# Designing a minibinder for a DUF2267 domain-containing protein

The target is a DUF2267 domain-containing protein from unclassified Planctomycetota.

Target sequence: MTTTGVRTFDQSVEITREWLQEVQEQMGLEDEQRAFRVTRAILQTLRDRLTVEEAAEFAAQLPMLLQGVFYHGWSPTGKPVKIRNRQEFLDRVAENLMREQDPEEACRVVFSVLKQKMTGGEIEDVKRILPEPIRNLWP

Starting design: SDDDEEEEEQLLAYALALAAYAHDEGDDDEAVSFIRKAVRVYNKLNPGNTVDADEVIDVLFSVDDSSFLSPLFALRDFLRSQ

Modelled complex:
Amino acid sequence: MTTTGVRTFDQSVEITREWLQEVQEQMGLEDEQRAFRVTRAILQTLRDRLTVEEAAEFAAQLPMLLQGVFYHGWSPTGKPVKIRNRQEFLDRVAENLMREQDPEEACRVVFSVLKQKMTGGEIEDVKRILPEPIRNLWP
Amino acid sequence: SDDDEEEEEQLLAYALALAAYAHDEGDDDEAVSFIRKAVRVYNKLNPGNTVDADEVIDVLFSVDDSSFLSPLFALRDFLRSQ
């Protein structure tokens, strides 16, 4: 049998698709590409607001392919980016969304999908990591 | 060993994903580099049924660029068909 080596990749792609489909459904998005862009915007805005240590701890909670999205283009230099409050965070998210997309809804949906995939211990770790101004976006 | 094989399967999955991400960003040199790494790992895992890196590169670059998941599916489908 020649399936050795691709099972992990196949499973990772399927897990990522299921995540993106859930985001797509909850936000009523036209396709998975839009769900991906929303997910990327949330993950990378959060990534940049976290310290290097916090980013590593948060990424450890993500499935393999979304860890790649989280880290893509990331530099530890100048982190955390200065985002002082919830509205500044949402404004930064909105820069990477389509004009009609609500950044608060996007954030709440992505965090909800994340939480659905976590155990109780993992959920507590995320709550500790999230910056105080945005913690109430976590369900 | 089973531990080494599992680690190599994870490395293969990361290399394929990074190739697809690089392709989506338009970084062709990086995409090719990750495909060559992925093929080396795949051939180590499948020494009796190896693949040609140039063929896998052609699969990736033949993908319609309309979706994030399309390159990932194309790479998966090609390797599963071997």

All structures and binding effects here are computed rather than measured, and only experiments could confirm them.

## Contacts around the target's Phe9

Q: Step 1. The template is the best design so far, at present the starting one. How would you describe the impact of p.Leu12Trp on its binding?

A: Negative, by prediction. In the template, Leu12 of binder helix 1 rests against the target's Gly5 and Val6. With tryptophan there, the complex cannot be modelled reliably. Glycine lets a neighbouring helix come very close, so there may be too little room for an indole ring.

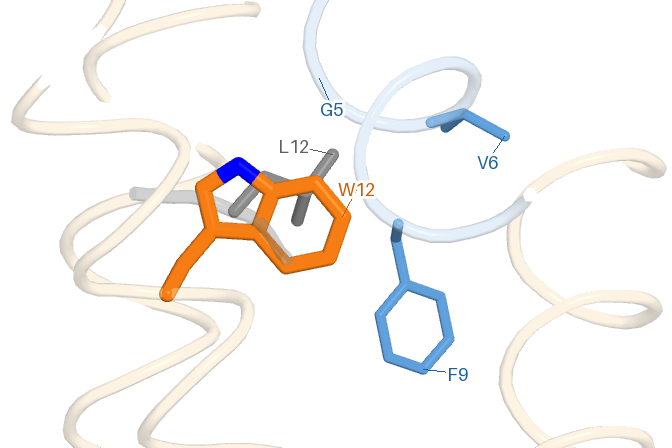
The p.Leu12Trp substitution beside target Gly5, Val6 and Phe9, with the old side chain gray, the new one orange and target residues blue. Throughout, dashed lines are the polar contacts of just the one model drawn; the text goes by what most predictions agree on, which may be fewer bonds.

Q: Step 2. How does p.Phe68Tyr/p.Arg76Tyr change affinity for the target?

A: It is predicted to lower it. The binder's loop residue Phe68 lies against target Phe36 and hydrogen-bonds through its backbone to Gln33. Arg76, in binder helix 4, covers target Phe9 and forms a salt bridge with Asp10. The variant has no dependable placement. Tyrosine cannot supply that salt bridge, but either substitution could be responsible.

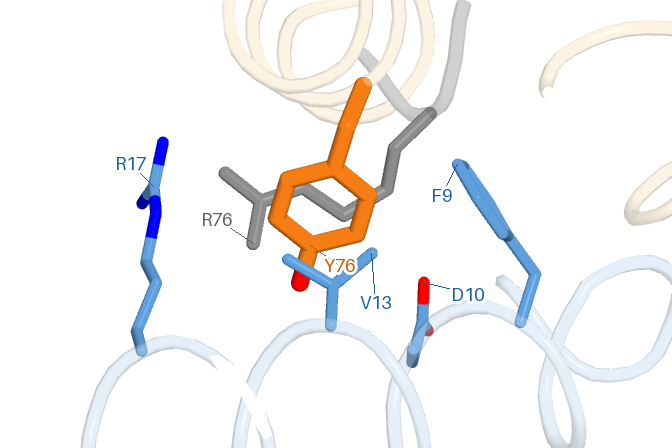
The p.Arg76Tyr substitution near target Phe9, Asp10, Val13 and Arg17.

Q: Step 3. Is complex formation favoured or disfavoured by p.Leu16Met?

A: Neither, as modelled, and the template stays. Leucine and methionine at this helix 1 position both touch target Phe9, and binder Tyr21 picks up a contact with target Val69. The aromatic ring seems to accept either nonpolar partner.

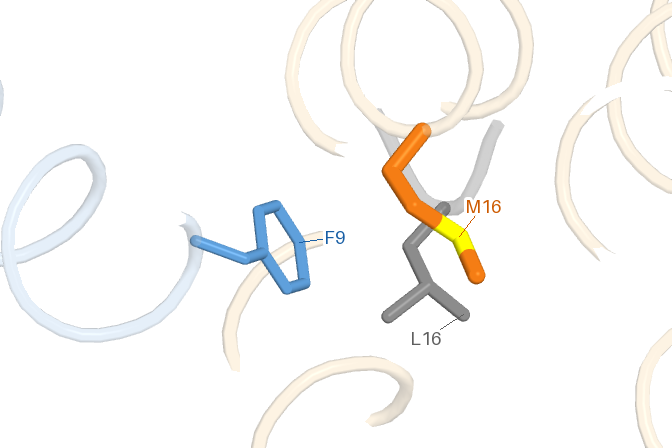
The p.Leu16Met substitution next to target Phe9.

Q: Step 4. Following p.Ala13Leu, how does the binder compare with the template?

A: It is expected to bind comparably and is not adopted. Ala13, in binder helix 1, faces the target's Thr8, Phe9 and Met64. Leucine keeps Phe9 and Met64, gives up Thr8 and reaches Ser12 and Leu65. Elsewhere, binder Asp24 gains a salt bridge with target Arg40, while binder Tyr21 and Tyr42 meet target Val69 and Thr3, respectively. A longer list of contacts need not mean a better design.

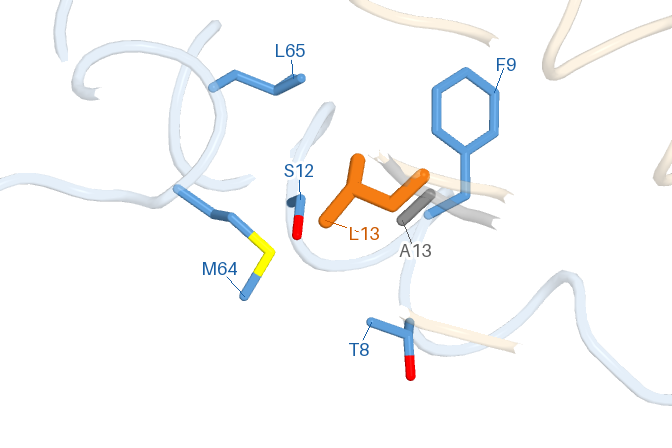
The p.Ala13Leu substitution among target Thr8, Phe9, Ser12, Met64 and Leu65.

## Along binder helix 4

Q: Step 5. Is the p.Arg80Lys variant expected to keep, gain or lose binding?

A: It is predicted to gain a great deal, and it becomes the template. Arginine and lysine both lie against target Asp10 and form a salt bridge with it. A positive charge suits this acidic neighbour, but the unchanged contacts do not explain why lysine does so much better.

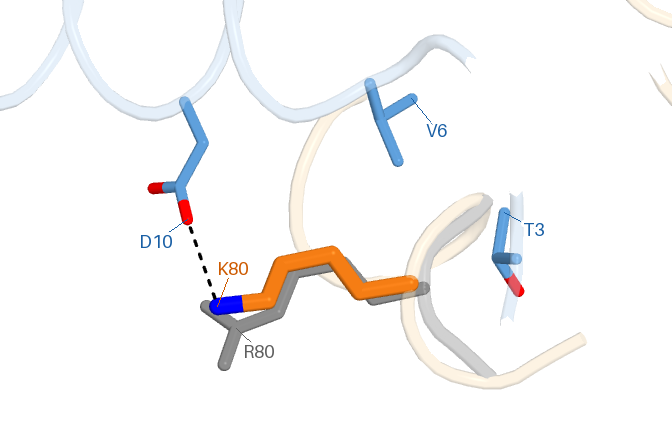
The p.Arg80Lys substitution near target Thr3, Val6 and Asp10.

Q: Step 6. What impact does p.Leu69Ile/p.Leu79Val have on binding?

A: A strongly negative one, the prediction says. Binder Leu69 sits against the target's Arg17, Leu20 and Glu32, and binder Leu79 against its Val6. The variant yields no trustworthy arrangement of the two chains. Both new side chains branch at the beta carbon, which tends to suit helices less well and may spoil the fit, though their effects cannot be separated.

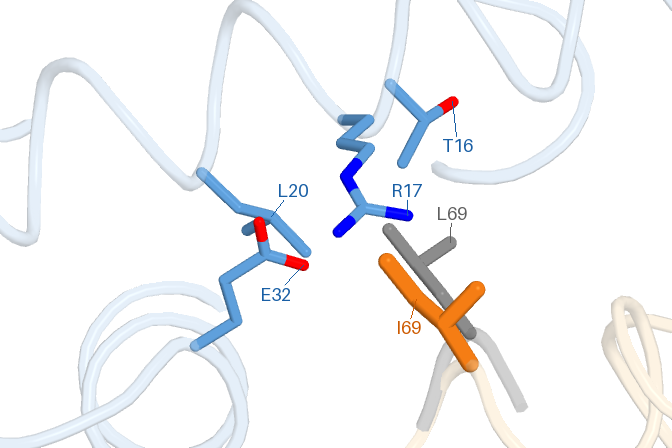
The p.Leu69Ile substitution near target Thr16, Arg17, Leu20 and Glu32.

## The face of binder helix 1 and the Asn46 loop

Q: Step 7. What does p.Ala13Val do to affinity?

A: It raises predicted affinity greatly and joins Lys80 in the template. Here alanine touches only target Phe9 and Met64, whereas valine also reaches Thr8 and Leu65. Binder Glu5 and Glu9 now meet target Thr4, and binder Gln10 meets target Met64, although binder Tyr21 loses its contact with target Gly68 and its hydrogen bond to the Leu65 backbone. Since leucine brought no benefit on the earlier template, valine's compact shape probably matters more than added bulk.

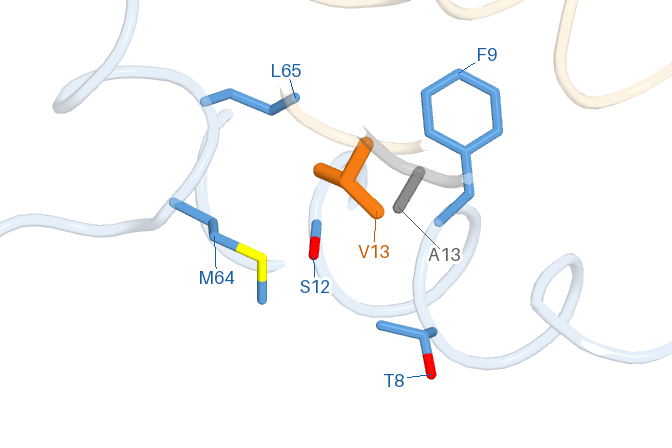
The p.Ala13Val substitution among target Thr8, Phe9, Ser12, Met64 and Leu65.

Q: Step 8. Does p.Leu16Val/p.Ala17Ser favour or disfavour complex formation?

A: The complex is strongly disfavoured in the prediction. Valine still touches target Phe9, as binder Leu16 did, but serine only grazes target Leu65, against which binder Ala17 rested. Binder Glu9 also loses target Thr4, and binder Leu79 loses target Val6. A shorter side chain at 16, a hydroxyl facing a nonpolar surface at 17, or both may be to blame.

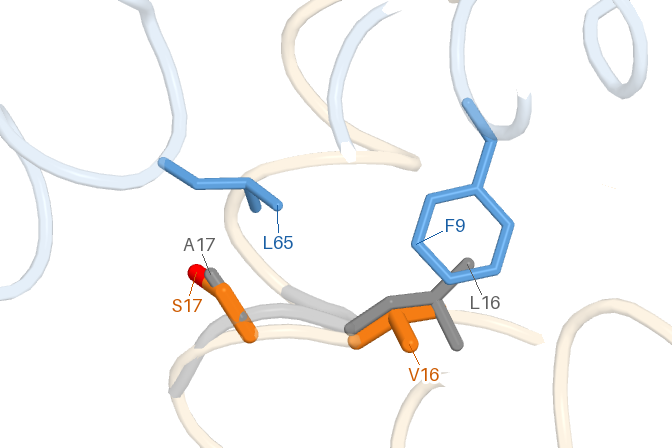
The p.Leu16Val/p.Ala17Ser substitutions beside target Phe9 and Leu65.

Q: Step 9. After p.Gln10Met/p.Asn46Tyr, how does binding compare with the template's?

A: It is predicted to be much weaker. Methionine keeps the contact that binder Gln10 makes with target Met64. In the binder loop, Asn46 touches target Thr3 and Thr4 and hydrogen-bonds to the Thr4 backbone; tyrosine keeps Thr3 but bonds to the Gly5 backbone instead. Binder Glu5 and Leu45 also let go of Thr4. The lost hold on Thr4 is a plausible cause, though neither substitution is tested alone.

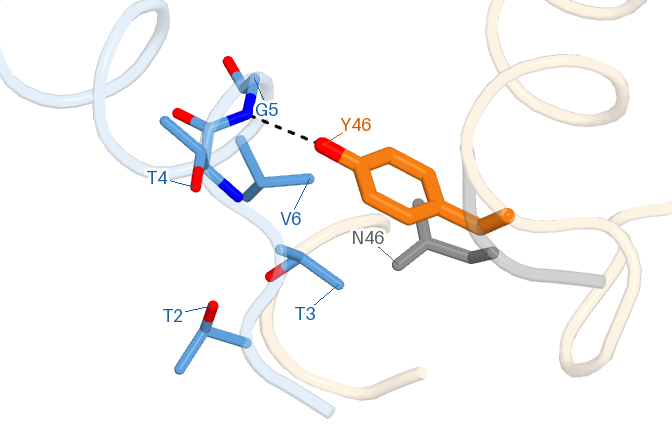
The p.Asn46Tyr substitution alongside the target stretch from Thr2 to Val6.

## The Phe68 loop

Q: Step 10. Should the p.Phe68Tyr variant be expected to keep, gain or lose binding?

A: It is expected to lose a great deal. Binder Phe68 nestles against target Phe36 and Val69. Tyrosine retains Phe36 and the backbone hydrogen bond to target Gln33, but trades Val69 for contact and a hydrogen bond with Arg40. Binder Tyr42 gains target Val6, yet binder Val13 loses target Leu65, and binder Leu18 loses target Gly68 and His72. The hydroxyl seems to shift the ring and unsettle nonpolar packing, at a cost the new bond does not repay.

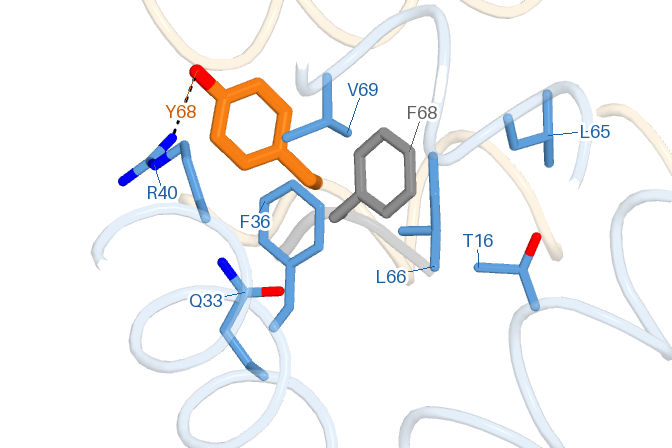
The p.Phe68Tyr substitution with target residues including Gln33, Phe36, Arg40 and Val69.

## The two N-terminal regions and their surroundings

Q: Step 11. How would you rate the effect of p.Asp4Glu on binding?

A: Negligible, according to the prediction, so the template is unchanged. At this early position in binder helix 1, neither residue makes lasting contact with the target, and the charge stays the same.

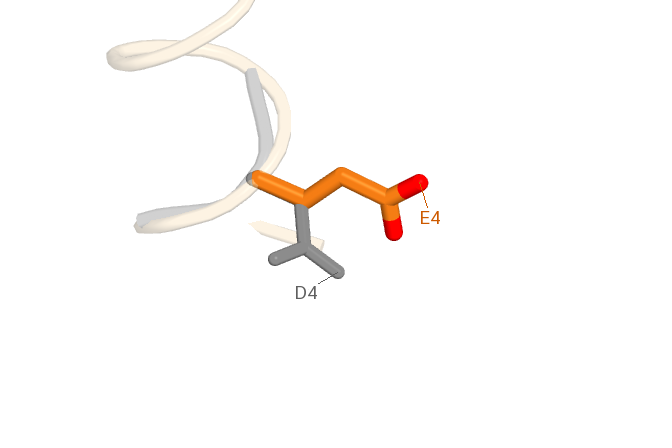
The p.Asp4Glu substitution, with no target residue near enough to be drawn.

Q: Step 12. How is affinity affected by p.Tyr42Arg?

A: The computed affinity falls. Tyr42, in binder helix 2, leans on target Thr3, which arginine hardly reaches. A flexible, charged side chain is probably a poor replacement for a flat ring here, and it finds no acidic partner on the target.

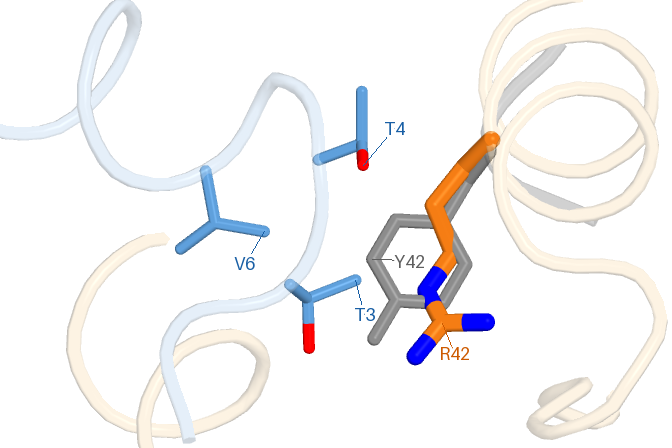
The p.Tyr42Arg substitution near target Thr3, Thr4 and Val6.

Q: Step 13. Is formation of the complex helped or hindered by p.Leu45Tyr?

A: It is predicted to be greatly hindered. Leu45 of binder helix 2 sits against target Thr4, while tyrosine merely brushes Met1 and Thr2. Binder Glu5 and Asn46 lose Thr4 too, including Asn46's hydrogen bond, although binder Tyr42 gains target Val6. The larger ring appears to disrupt the whole cluster around Thr4.

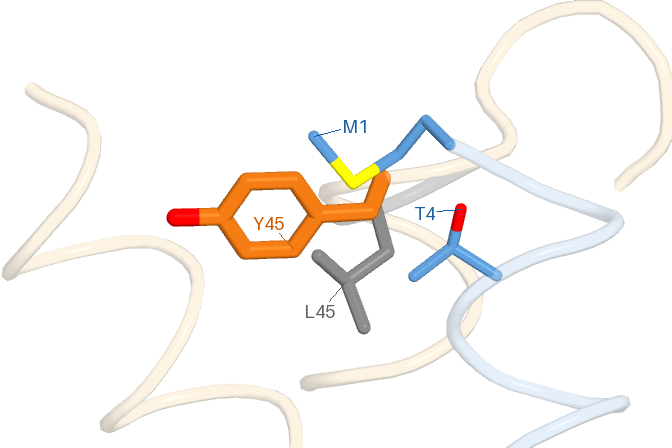
The p.Leu45Tyr substitution near target Met1 and Thr4.

Q: Step 14. With p.Asn46Glu/p.Arg76Ala, how does the binder measure up to the template?

A: Its modelled binding is far weaker. Glutamate at binder position 46 scarcely meets target Thr4, dropping Thr3 and the backbone hydrogen bond; unlike asparagine, its side chain normally cannot donate one. Alanine at 76 still touches target Phe9 but forfeits the Asp10 salt bridge. Binder Leu45 loses target Thr4, while binder Tyr42 gains target Val6. Both substitutions remove a polar anchor, so neither can be singled out.

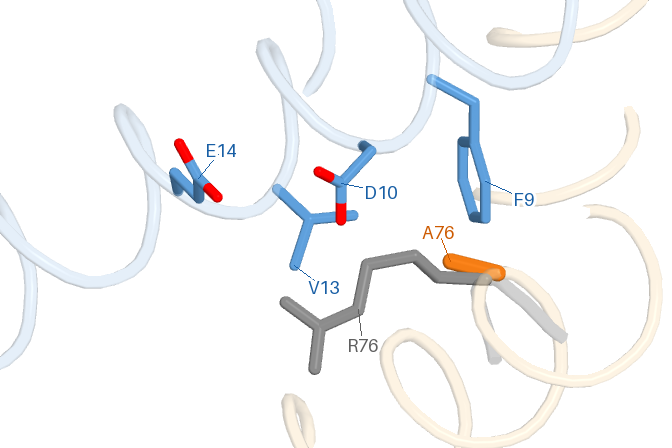
The p.Arg76Ala substitution near target Phe9, Asp10, Val13 and Glu14.

## Nonpolar side chains across the interface

Q: Step 15. Would you expect the p.Val13Phe/p.Leu45Thr variant to keep, gain or lose binding?

A: A large loss is predicted. Binder Val13 fits among the target's Thr8, Phe9, Met64 and Leu65, and binder Leu45 supports target Thr4. No reliable complex emerges for the variant. Phenylalanine may overfill a site that accommodates alanine, valine and leucine, and threonine may offer Thr4 too little surface, but the step does not separate these possibilities.

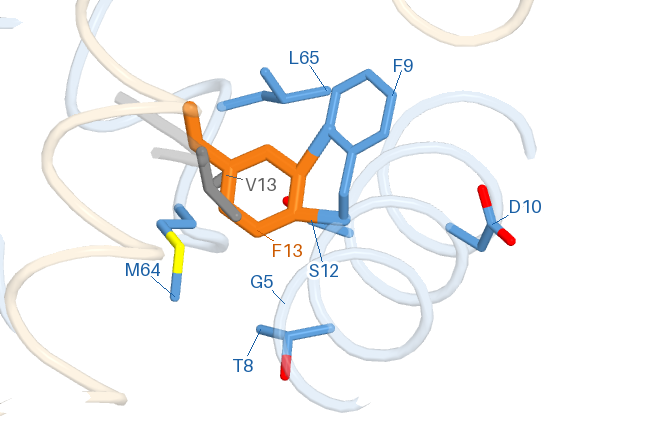
The p.Val13Phe substitution with target residues including Thr8, Phe9, Met64 and Leu65.

Q: Step 16. How would you describe the effect of p.Leu18Val on binding?

A: Negative, as computed. Leu18 in binder helix 1 reaches target Gly68 and His72, while valine keeps no stable contact. Binder Val13 also loses target Leu65, and the hydrogen bonds from binder Asp24 to target Gln33 and from binder Glu30 to target His72 disappear. Valine is probably too short to hold this edge in place.

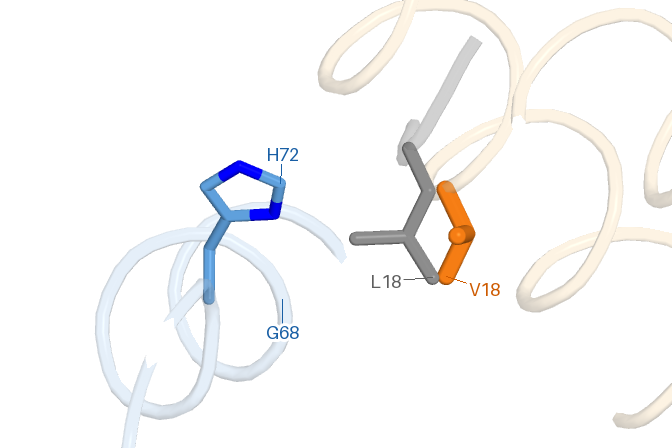
The p.Leu18Val substitution beside target Gly68 and His72.

Q: Step 17. How does p.Leu69Met/p.Phe73Val change affinity?

A: It is predicted to raise it, and both substitutions enter the template. Methionine keeps binder Leu69's contacts with target Arg17, Leu20 and Glu32 and extends to target Val13 and Thr16. Valine at 73 keeps target Arg17 but gives up the contact Phe73 made with target Val13. Binder Arg76 now touches that valine, and binder Leu72 meets target Leu65. Removing the ring may make room for the flexible methionine, but the credit belongs to the pair.

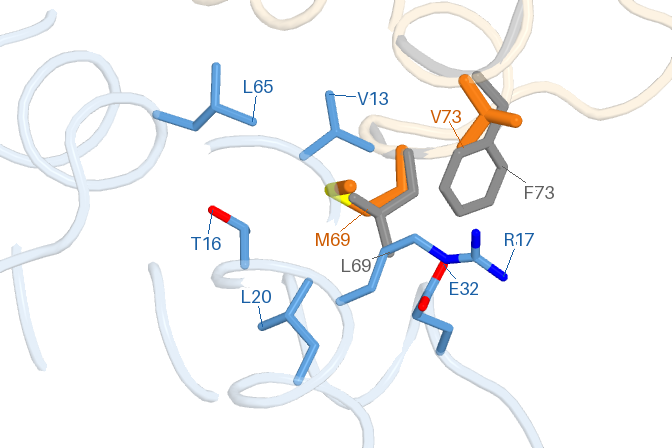
The p.Leu69Met/p.Phe73Val substitutions near target Val13, Thr16, Arg17, Leu20, Glu32 and Leu65.

## The resulting complex

The best design overall carries p.Ala13Val/p.Leu69Met/p.Phe73Val/p.Arg80Lys. It is predicted to bind far better than the starting design, and its interface is modelled with confidence.

Final design: SDDDEEEEEQLLVYALALAAYAHDEGDDDEAVSFIRKAVRVYNKLNPGNTVDADEVIDVLFSVDDSSFMSPLVALRDFLKSQ

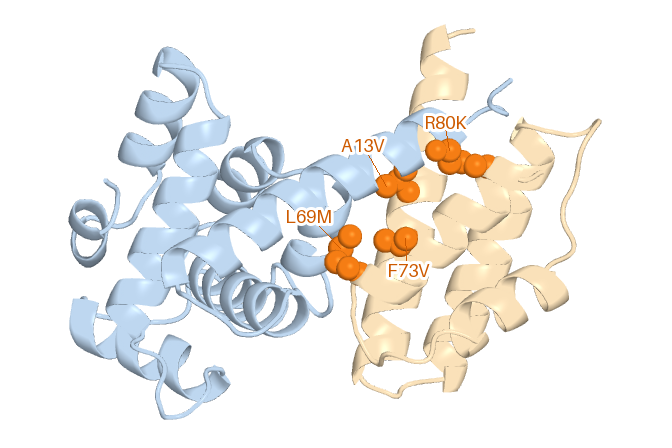
The whole final complex, with the target pale blue, the binder pale orange and side chains that differ from the start as orange spheres.

## What this target wants from a binder

The predictions favour closely fitted nonpolar side chains around the target's Phe9, Met64 and Leu65. Valine does best among those tried at binder position 13, supported by leucine or methionine at 16, alanine at 17 and leucines at 72, 75 and 79. Nearby, they favour binder Leu18 against target Gly68 and His72, and binder Phe68 against target Phe36 and Val69. Binder Met69 and Val73 together suit the target helix from Val13 to Leu20.

The favoured designs keep positive charges facing target Asp10: arginine at binder position 76, which finally also pairs with target Glu14, and lysine in preference to arginine at 80. They also hold the target's N-terminal segment with binder Tyr42, Leu45 and Asn46, the last donating or accepting a hydrogen bond at the Thr4 backbone.

The predictions argue against large rings at binder positions 12 and 45, a hydroxyl on the ring at 68, a shorter side chain at 18 and arginine at 42. On the weaker evidence of paired substitutions, they also discourage phenylalanine at 13, valine at 16 or 79, serine at 17, isoleucine at 69 and any of the tested replacements for Asn46 or Arg76.